A binder for this site on the putative uridine kinase of Nyssomyia neivai has to cover exposed hydrophobic side chains while accommodating the charged residues around them and the hydrogen-bonding groups along a strand edge.

Target sequence: MHQDWLVIGISGATCSGKTTLATGLRDRLASDPARRTIGCVEVINQDDYFLPEEHPQHQHIDHLGHINWDILTALDMERMCIDVDTILNQPTQACANVLIIEGFLVFNHPYLVEICNPKFHVHVPYEIASARRRTRTYSPPDYTGYFETCVWPMYEKHFQEIKDRTDIRLLNGALASEKCLDYVCDILKQYL

Starting minibinder: MKELKELLKELQKSHKDDPIFNGAYVKAMALADQLEAVGDSDPELRAELREQFDKQLEVIQYAYLNAMTGGNPDRVVGATGALEAQ

Predicted structure:
């Protein structure tokens, strides 16, 4: 039962700014007096659903046993979908409610791709994503060459799976996040 | 600025035949050189040059995304206005 919920999907490449966009959108919707009929604004971040390192489901990318973290089977997608359904079925006010689903493989999941409307995908060129990735800290740290040999090739594969969907709106992730956010908010006027 | 110029050079290699991309690229590289030359010596000129540079970056990135969608700018939010204003 989803009639009281607007479900906004935000996907994109790693380091594209998708999380900043999702957080900014939540904050703007929660504080916008022109949208005084908006009830709950919730965010689900796909990055919260990575399986623990020792999980037997993991696929490996080489003979050294390095885990492929950039594939749906690296994520607890059953738990993510249950959490989505729990939010969509909770008792709510009669006003509109917003769920933002953000992640790098949201539109590659058969359930999530169908419930998100509208859909936004934030993309940057390889060179920009690579430079941004080098300035980020991971725990545990990436092994040498992981971005070039796994992260980006997996992203390209997954983007090819969704790029022809005409219901996905592409956003320029190299622009300032505020500008992307303004565009998204303008499009959302037709939904709220 | 040096790092951004190198990133733009790398990106240009895959768009050699795109006249919109290349027009904005040439302008952006010239503006980047001017920004480096001005430094902190003229804050008003620096701000004007920065605004012009950012406009060219926007065009470059929209041309890139437009090419990825097979030349359909309606798939890329904001691209129609940015590319037409060029």
């Amino acid at each position: 039962m989803h009639q009281d919920w607007l479900v906004i999907g935000i996907s994109g490449a790693t380091c594209s700014g998708k999380t900043t966009l999702a957080t900014g959108l939540r904050d703007r919707l929660a504080s916008d007096p022109a949208r005084r009929t908006i009830g709950c604004v919730e965010v689900i971040n796909q990055d919260d659903y990575f399986l623990p390192e020792e999980h037997p489901q993991h696929q490996h990318i080489d003979h050294l046993g390095h885990i492929n973290w950039d594939i749906l089977t690296a994520l607890d997608m059953e738990r993510m979908c249950i959490d989505v359904d729990t939010i969509l079925n909770q008792p709510t006010q009669a006003c509109a409610n917003v769920l933002i689903i953000e992640g790098f493989l949201v539109f590659n999941h058969p359930y999530l791709v169908e419930i998100c409307n509208p859909k936004f995908h934030v993309h940057v060129p390889y060179e920009i994503a690579s430079a941004r990735r080098r300035t980020r800290t991971y725990s545990p740290p990436d092994y040498t060459g992981y971005f070039e040999t796994c992260v980006w090739p997996m992203y390209e594969k997954h983007f090819q799976e969704i790029k022809d969907r005409t219901d996905i709106r592409l956003l320029n992730g190299a622009l300032a996040s505020e500008k992307c956010l303004d565009y998204v908010c303008d499009i959302l006027k037709q939904y709220l | 600025m040096k790092e951004l110029k190198e990133l733009l050079k790398e990106l240009q290699k895959s768009h050699k035949d795109d006249p919109i991309f290349n027009g904005a690229y040439v302008k952006a590289m010239a503006l980047a050189d001017q920004l480096e030359a001005v430094g902190d010596s003229d804050p008003e000129l620096r701000a004007e040059l920065r605004e012009q540079f950012d406009k060219q970056l926007e065009v470059i990135q929209y041309a890139y995304l437009n090419a990825m969608t097979g030349g359909n700018p309606d798939r890329v939010v904001g691209a129609t206005g940015a590319l037409e204003a060029q």

The interfaces described here are computer models, and the effects on binding are predicted from them rather than measured.

In the starting design, binder helix 1 lies against target P125 and E127. Helix 3 runs from target K179 and L175 past N172 to H123 and F159, and the following loop pairs its backbone with target L170. Positions up to 86 refer to the binder, and higher numbers to the target. Each candidate is made from, and compared with, the best design so far, called the reference.

## Candidate 1: positions 58 and 62

With E to N at position 58 and Y to M at position 62, predicted binding is weaker. In the reference, E58 forms a salt bridge with target K179, and Y62 rests against N172 and L175. The candidate cannot be placed reliably, and the missing charge, the missing ring or both could be responsible.

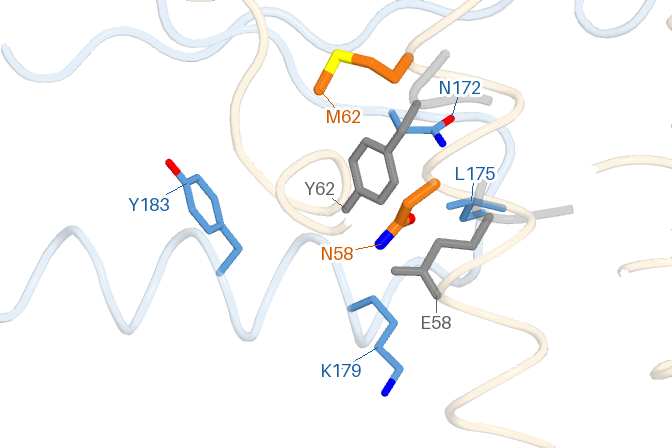
E to N at position 58 and Y to M at position 62, with old side chains gray, new ones orange, and target N172, L175 and K179 blue. These views use one predicted model apiece and draw its polar contacts as dashes; the text counts only contacts that most of the models share.

## Candidate 2: position 58

Changing E to D at position 58 is expected to reduce affinity. Aspartate keeps the charge but is one methylene shorter. No dependable arrangement emerges, though a plausible reading is that reaching target K179 while lying against L175 takes glutamate's length.

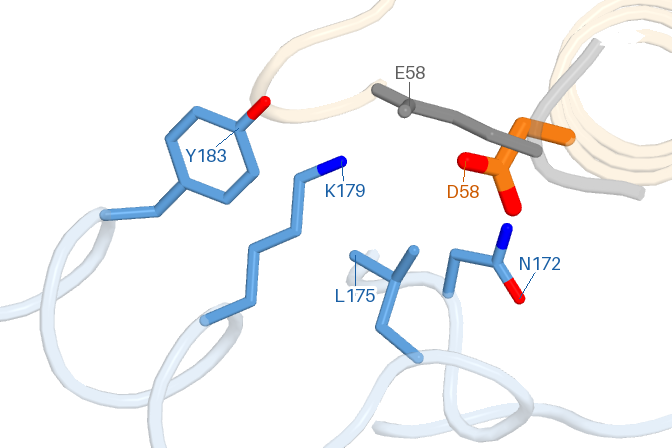
E to D at position 58, near target L175 and K179.

## Candidate 3: positions 10 and 77

For E to P at position 10 with V to F at position 77, the predicted effect is negative. E10 normally touches target E127, while V77 sits among R169, L171, Y183 and I187. Proline could disrupt helix 1 and phenylalanine could crowd that pocket, but the new geometry is uncertain and neither change is isolated.

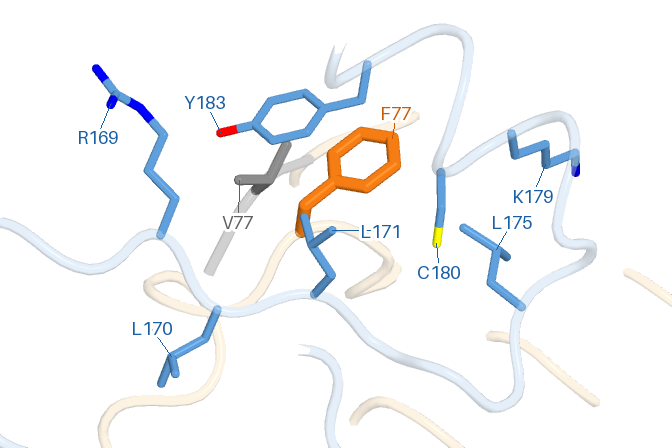
V to F at position 77, with target R169, L171 and Y183.

## Candidate 4: positions 7 and 81

Combining L to E at position 7 with G to A at position 81 makes predicted binding much stronger, and this becomes the reference. Position 7 lies against target E127 before and after, and position 81, in helix 4, has no consistent target contact either way. These contacts don't explain the gain. Glutamate may suit a polar rim better than leucine, and alanine generally stabilizes helices relative to glycine, but neither can be credited separately.

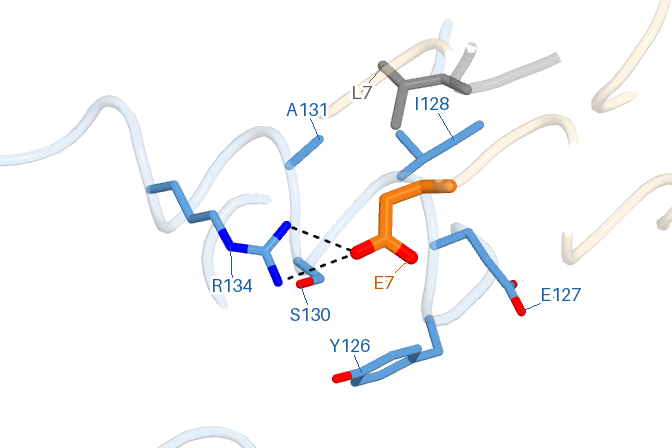
L to E at position 7, with target E127, S130 and R134.

## Candidate 5: position 57

L to R at position 57 is disfavored by the calculation. This helix 3 residue only grazes the target, at A174 as leucine and at I128 as arginine. Binder Q61 also loses the hydrogen bond it makes to the backbone of target H123 in the reference, so arginine may be disturbing the fit nearby.

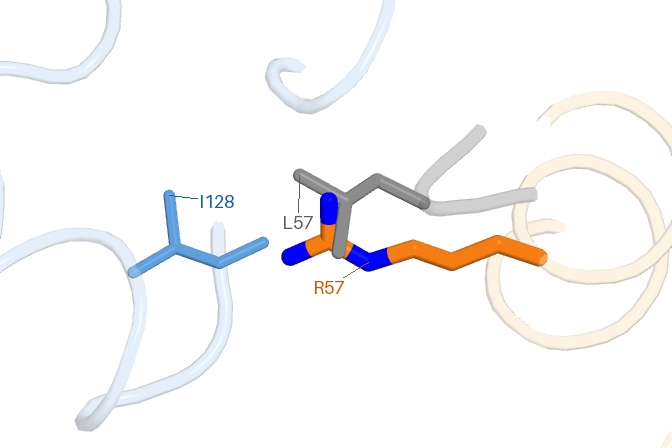
L to R at position 57, beside target I128.

## Candidate 6: position 55

K to R at position 55 leaves predicted binding essentially unchanged. Neither side chain keeps steady contact with the target from this spot on helix 3, and the positive charge is conserved. The reference keeps lysine.

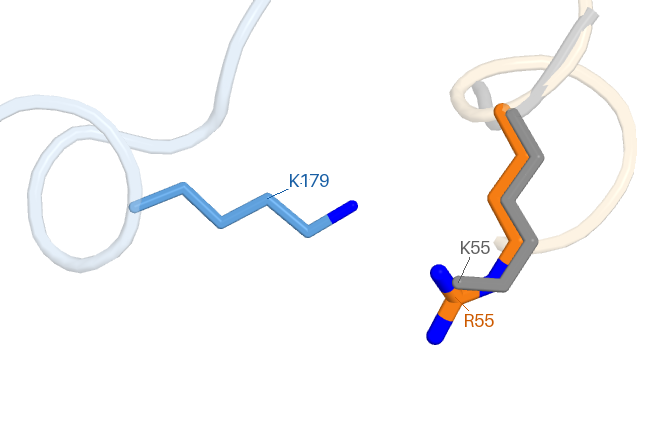
K to R at position 55, with target K179.

## Candidate 7: positions 7 and 75

Together, E to H at position 7 and R to Y at position 75 are expected to reduce affinity sharply. The reference's R75 hydrogen-bonds to the backbone of target K163 and leans on T166, while E7 meets E127. The candidate has no trustworthy placement. Tyrosine probably cannot reproduce arginine's flexible reach, although the histidine may also contribute.

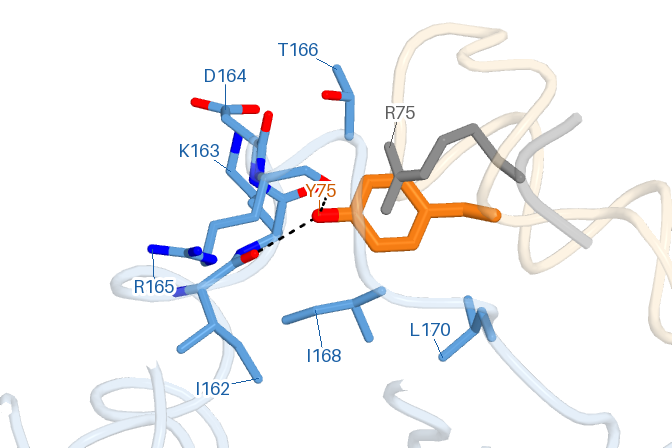
R to Y at position 75, among target K163, T166 and L170.

## Candidate 8: positions 68 and 77

M to Y at position 68, paired with V to L at position 77, has a negative predicted effect. Y68, on helix 3, stays against target F159 and adds a hydrogen bond to Q160. L77 keeps valine's contacts and reaches F120, and binder Q61 picks up V124. The added contacts don't account for the loss; one possible cost is partly burying tyrosine's hydroxyl.

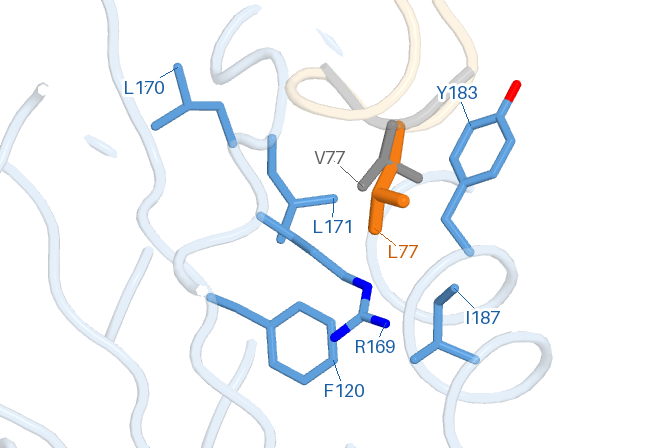
V to L at position 77, with target F120, L171, Y183 and I187.

## Candidate 9: position 69

The change of T to V at position 69 is about neutral in the calculation, so threonine stays. These similarly shaped residues both just brush target L170 from helix 3, which suggests that the hydroxyl matters little here.

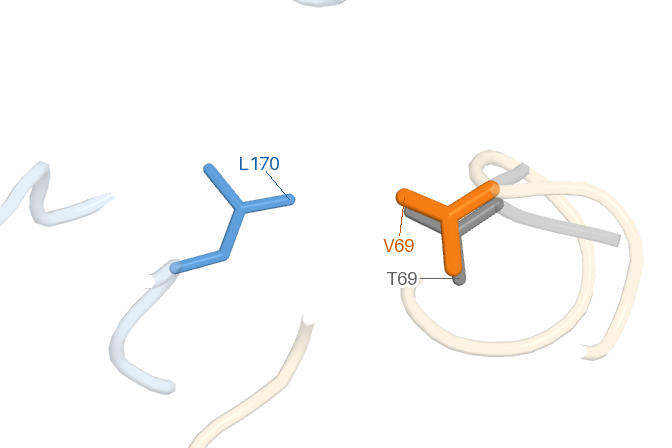
T to V at position 69, next to target L170.

## Candidate 10: position 75

With R to G at position 75, predicted binding is far weaker. No reliable bound arrangement is found. Glycine could in principle still pair with the backbone of target L170, but it has no side chain to reach K163 or T166, and it may make the loop too flexible.

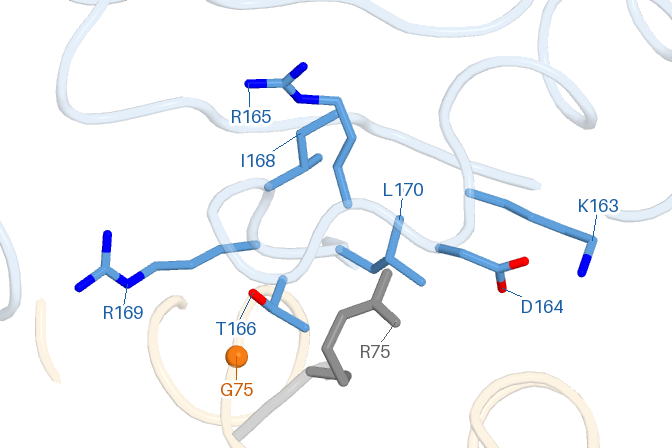
R to G at position 75, laid onto the earlier design's pose, near target K163, T166 and L170.

## Candidate 11: position 65

L to A at position 65 is strongly disfavored by the calculation. Leucine extends from helix 3 onto target strand residues H123 and N172. The candidate's position is unresolved, but a lone methyl would probably leave a gap in the middle of the interface.

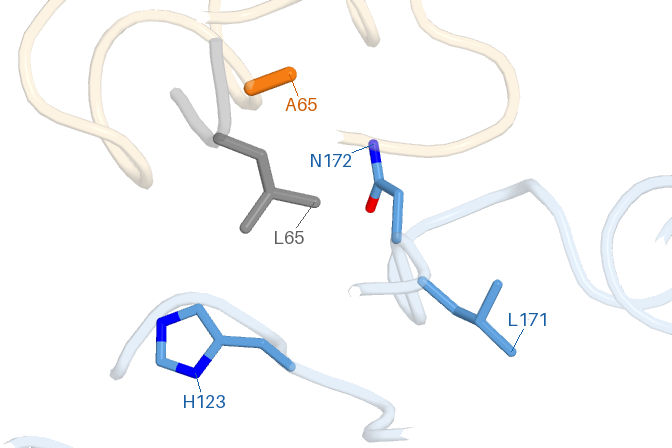
L to A at position 65, facing target H123 and N172.

## Candidate 12: position 61

Q to G at position 61 is expected to enhance affinity greatly, and it joins E7 and A81 in the new reference. Glutamine hydrogen-bonds to the backbone of target H123 and contacts P125, N172 and A174, whereas glycine only skims the latter two. Elsewhere, binder E58 gains packing against K179, and M68 against H123. Removing the side chain may let helix 3 settle more closely, outweighing both the lost bond and glycine's usual cost in a helix.

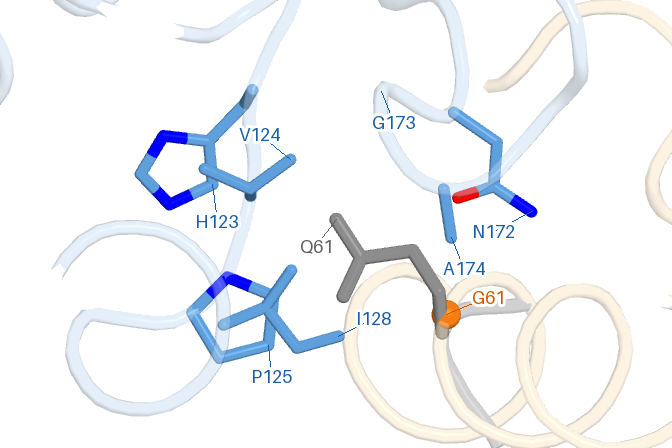
Q to G at position 61, with target H123, P125, N172 and A174.

## Candidate 13: positions 7 and 61

For E to K at position 7 plus G to R at position 61, the predicted effect is strongly negative. In the current reference, E7 hydrogen-bonds to target S130 as well as touching E127. Lysine reverses its charge, and arginine puts bulk back beside N172 and A174. Either could hurt, and there is no credible model of the complex to inspect.

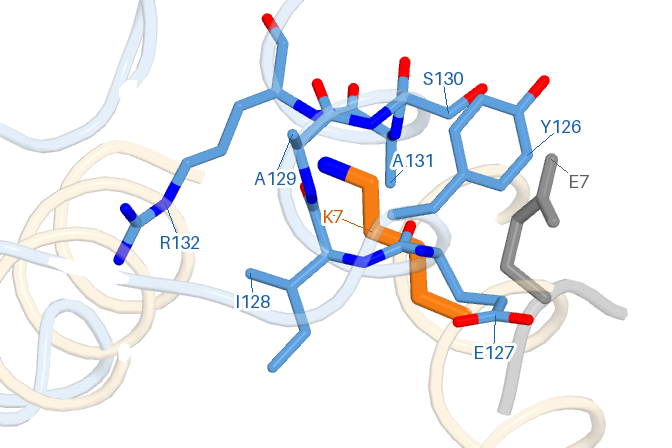
E to K at position 7, laid onto the earlier design's pose, near target E127 and S130.

## Candidate 14: position 77

On its own, V to L at position 77 makes no appreciable difference to predicted binding, and valine is retained. Leucine again preserves the pocket contacts and backbone pairing while adding target F120. This points toward Y68 as the liability in candidate 8, although the reference has since changed at position 61.

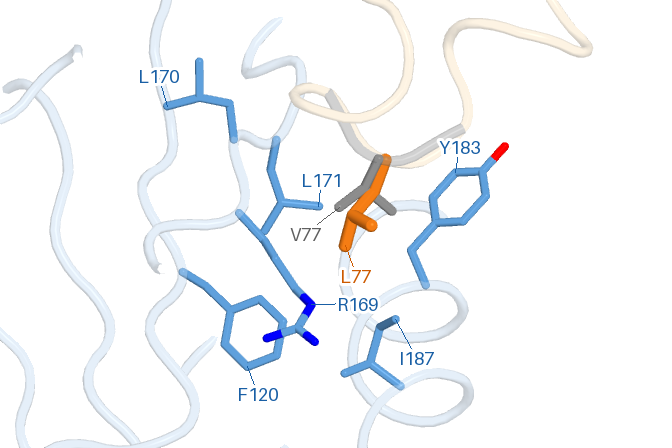
V to L at position 77, among target F120, R169, Y183 and I187.

## Candidate 15: positions 58 and 65

E to H at position 58 with L to V at position 65 gives much weaker predicted binding. Histidine lacks the negative charge that pairs with target K179, and the shorter valine may fail to span H123 and N172. Both explanations are inferences, as the binder's placement is uncertain.

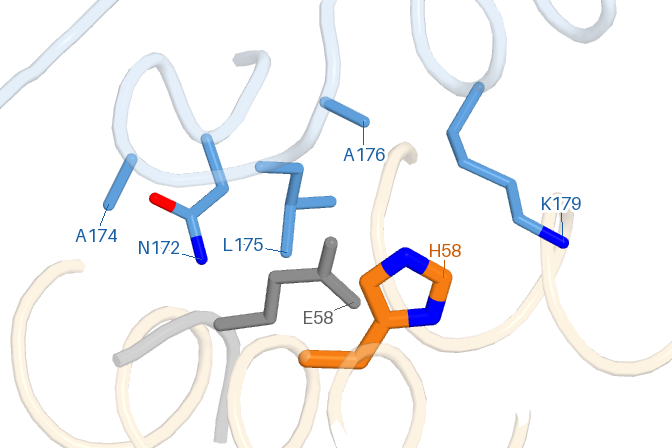
E to H at position 58, near target N172, L175 and K179.

## Candidate 16: positions 65 and 75

L to I at position 65 and R to I at position 75 are together heavily disfavored by the calculation. Again, no dependable complex emerges. Branching close to the backbone could spoil the fit of residue 65 against target H123 and N172, and an isoleucine side chain at 75 cannot hydrogen-bond to K163.

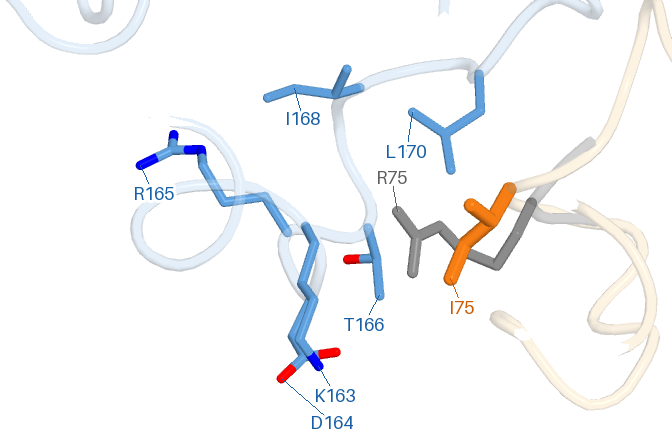
R to I at position 75, with target K163, T166 and L170.

## What the predictions favor

The best design is candidate 12, with much stronger predicted binding than the start. It carries L to E at position 7, Q to G at position 61 and G to A at position 81.

Final sequence: MKELKEELKELQKSHKDDPIFNGAYVKAMALADQLEAVGDSDPELRAELREQFDKQLEVIGYAYLNAMTGGNPDRVVGATAALEAQ

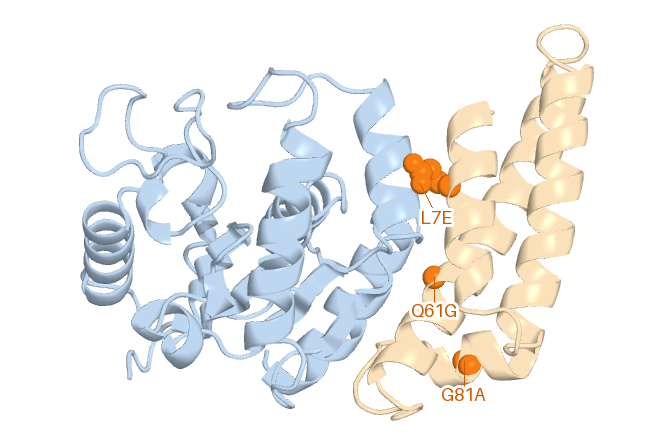
The final complex, with the target pale blue, the binder pale orange and side chains that differ from the start as orange spheres.

Along helix 3, the predictions favor glutamate at 58 for target K179, glycine rather than glutamine at 61, and leucine at 65 over H123 and N172. Binder Y62 and M68 extend this packing to L175 and F159, though neither is tested alone. In the loop paired with target L170, they favor arginine at 75 to reach the K163 backbone, and valine or leucine at 77 against L171, Y183 and I187.

On helix 1, the model places E3 in a salt bridge with target R134, L4 against A131, E7 at S130 and L11 against P125 and E127. The predicted gain with E7 is seen only alongside A81.

The calculations argue against shortening 58 or 65, removing the arginine at 75, or introducing one at 57. Aromatic rings at 68 or 77 and proline at 10 are suspect, though only from paired changes, while conservative swaps at 55 and 69 offer no predicted benefit.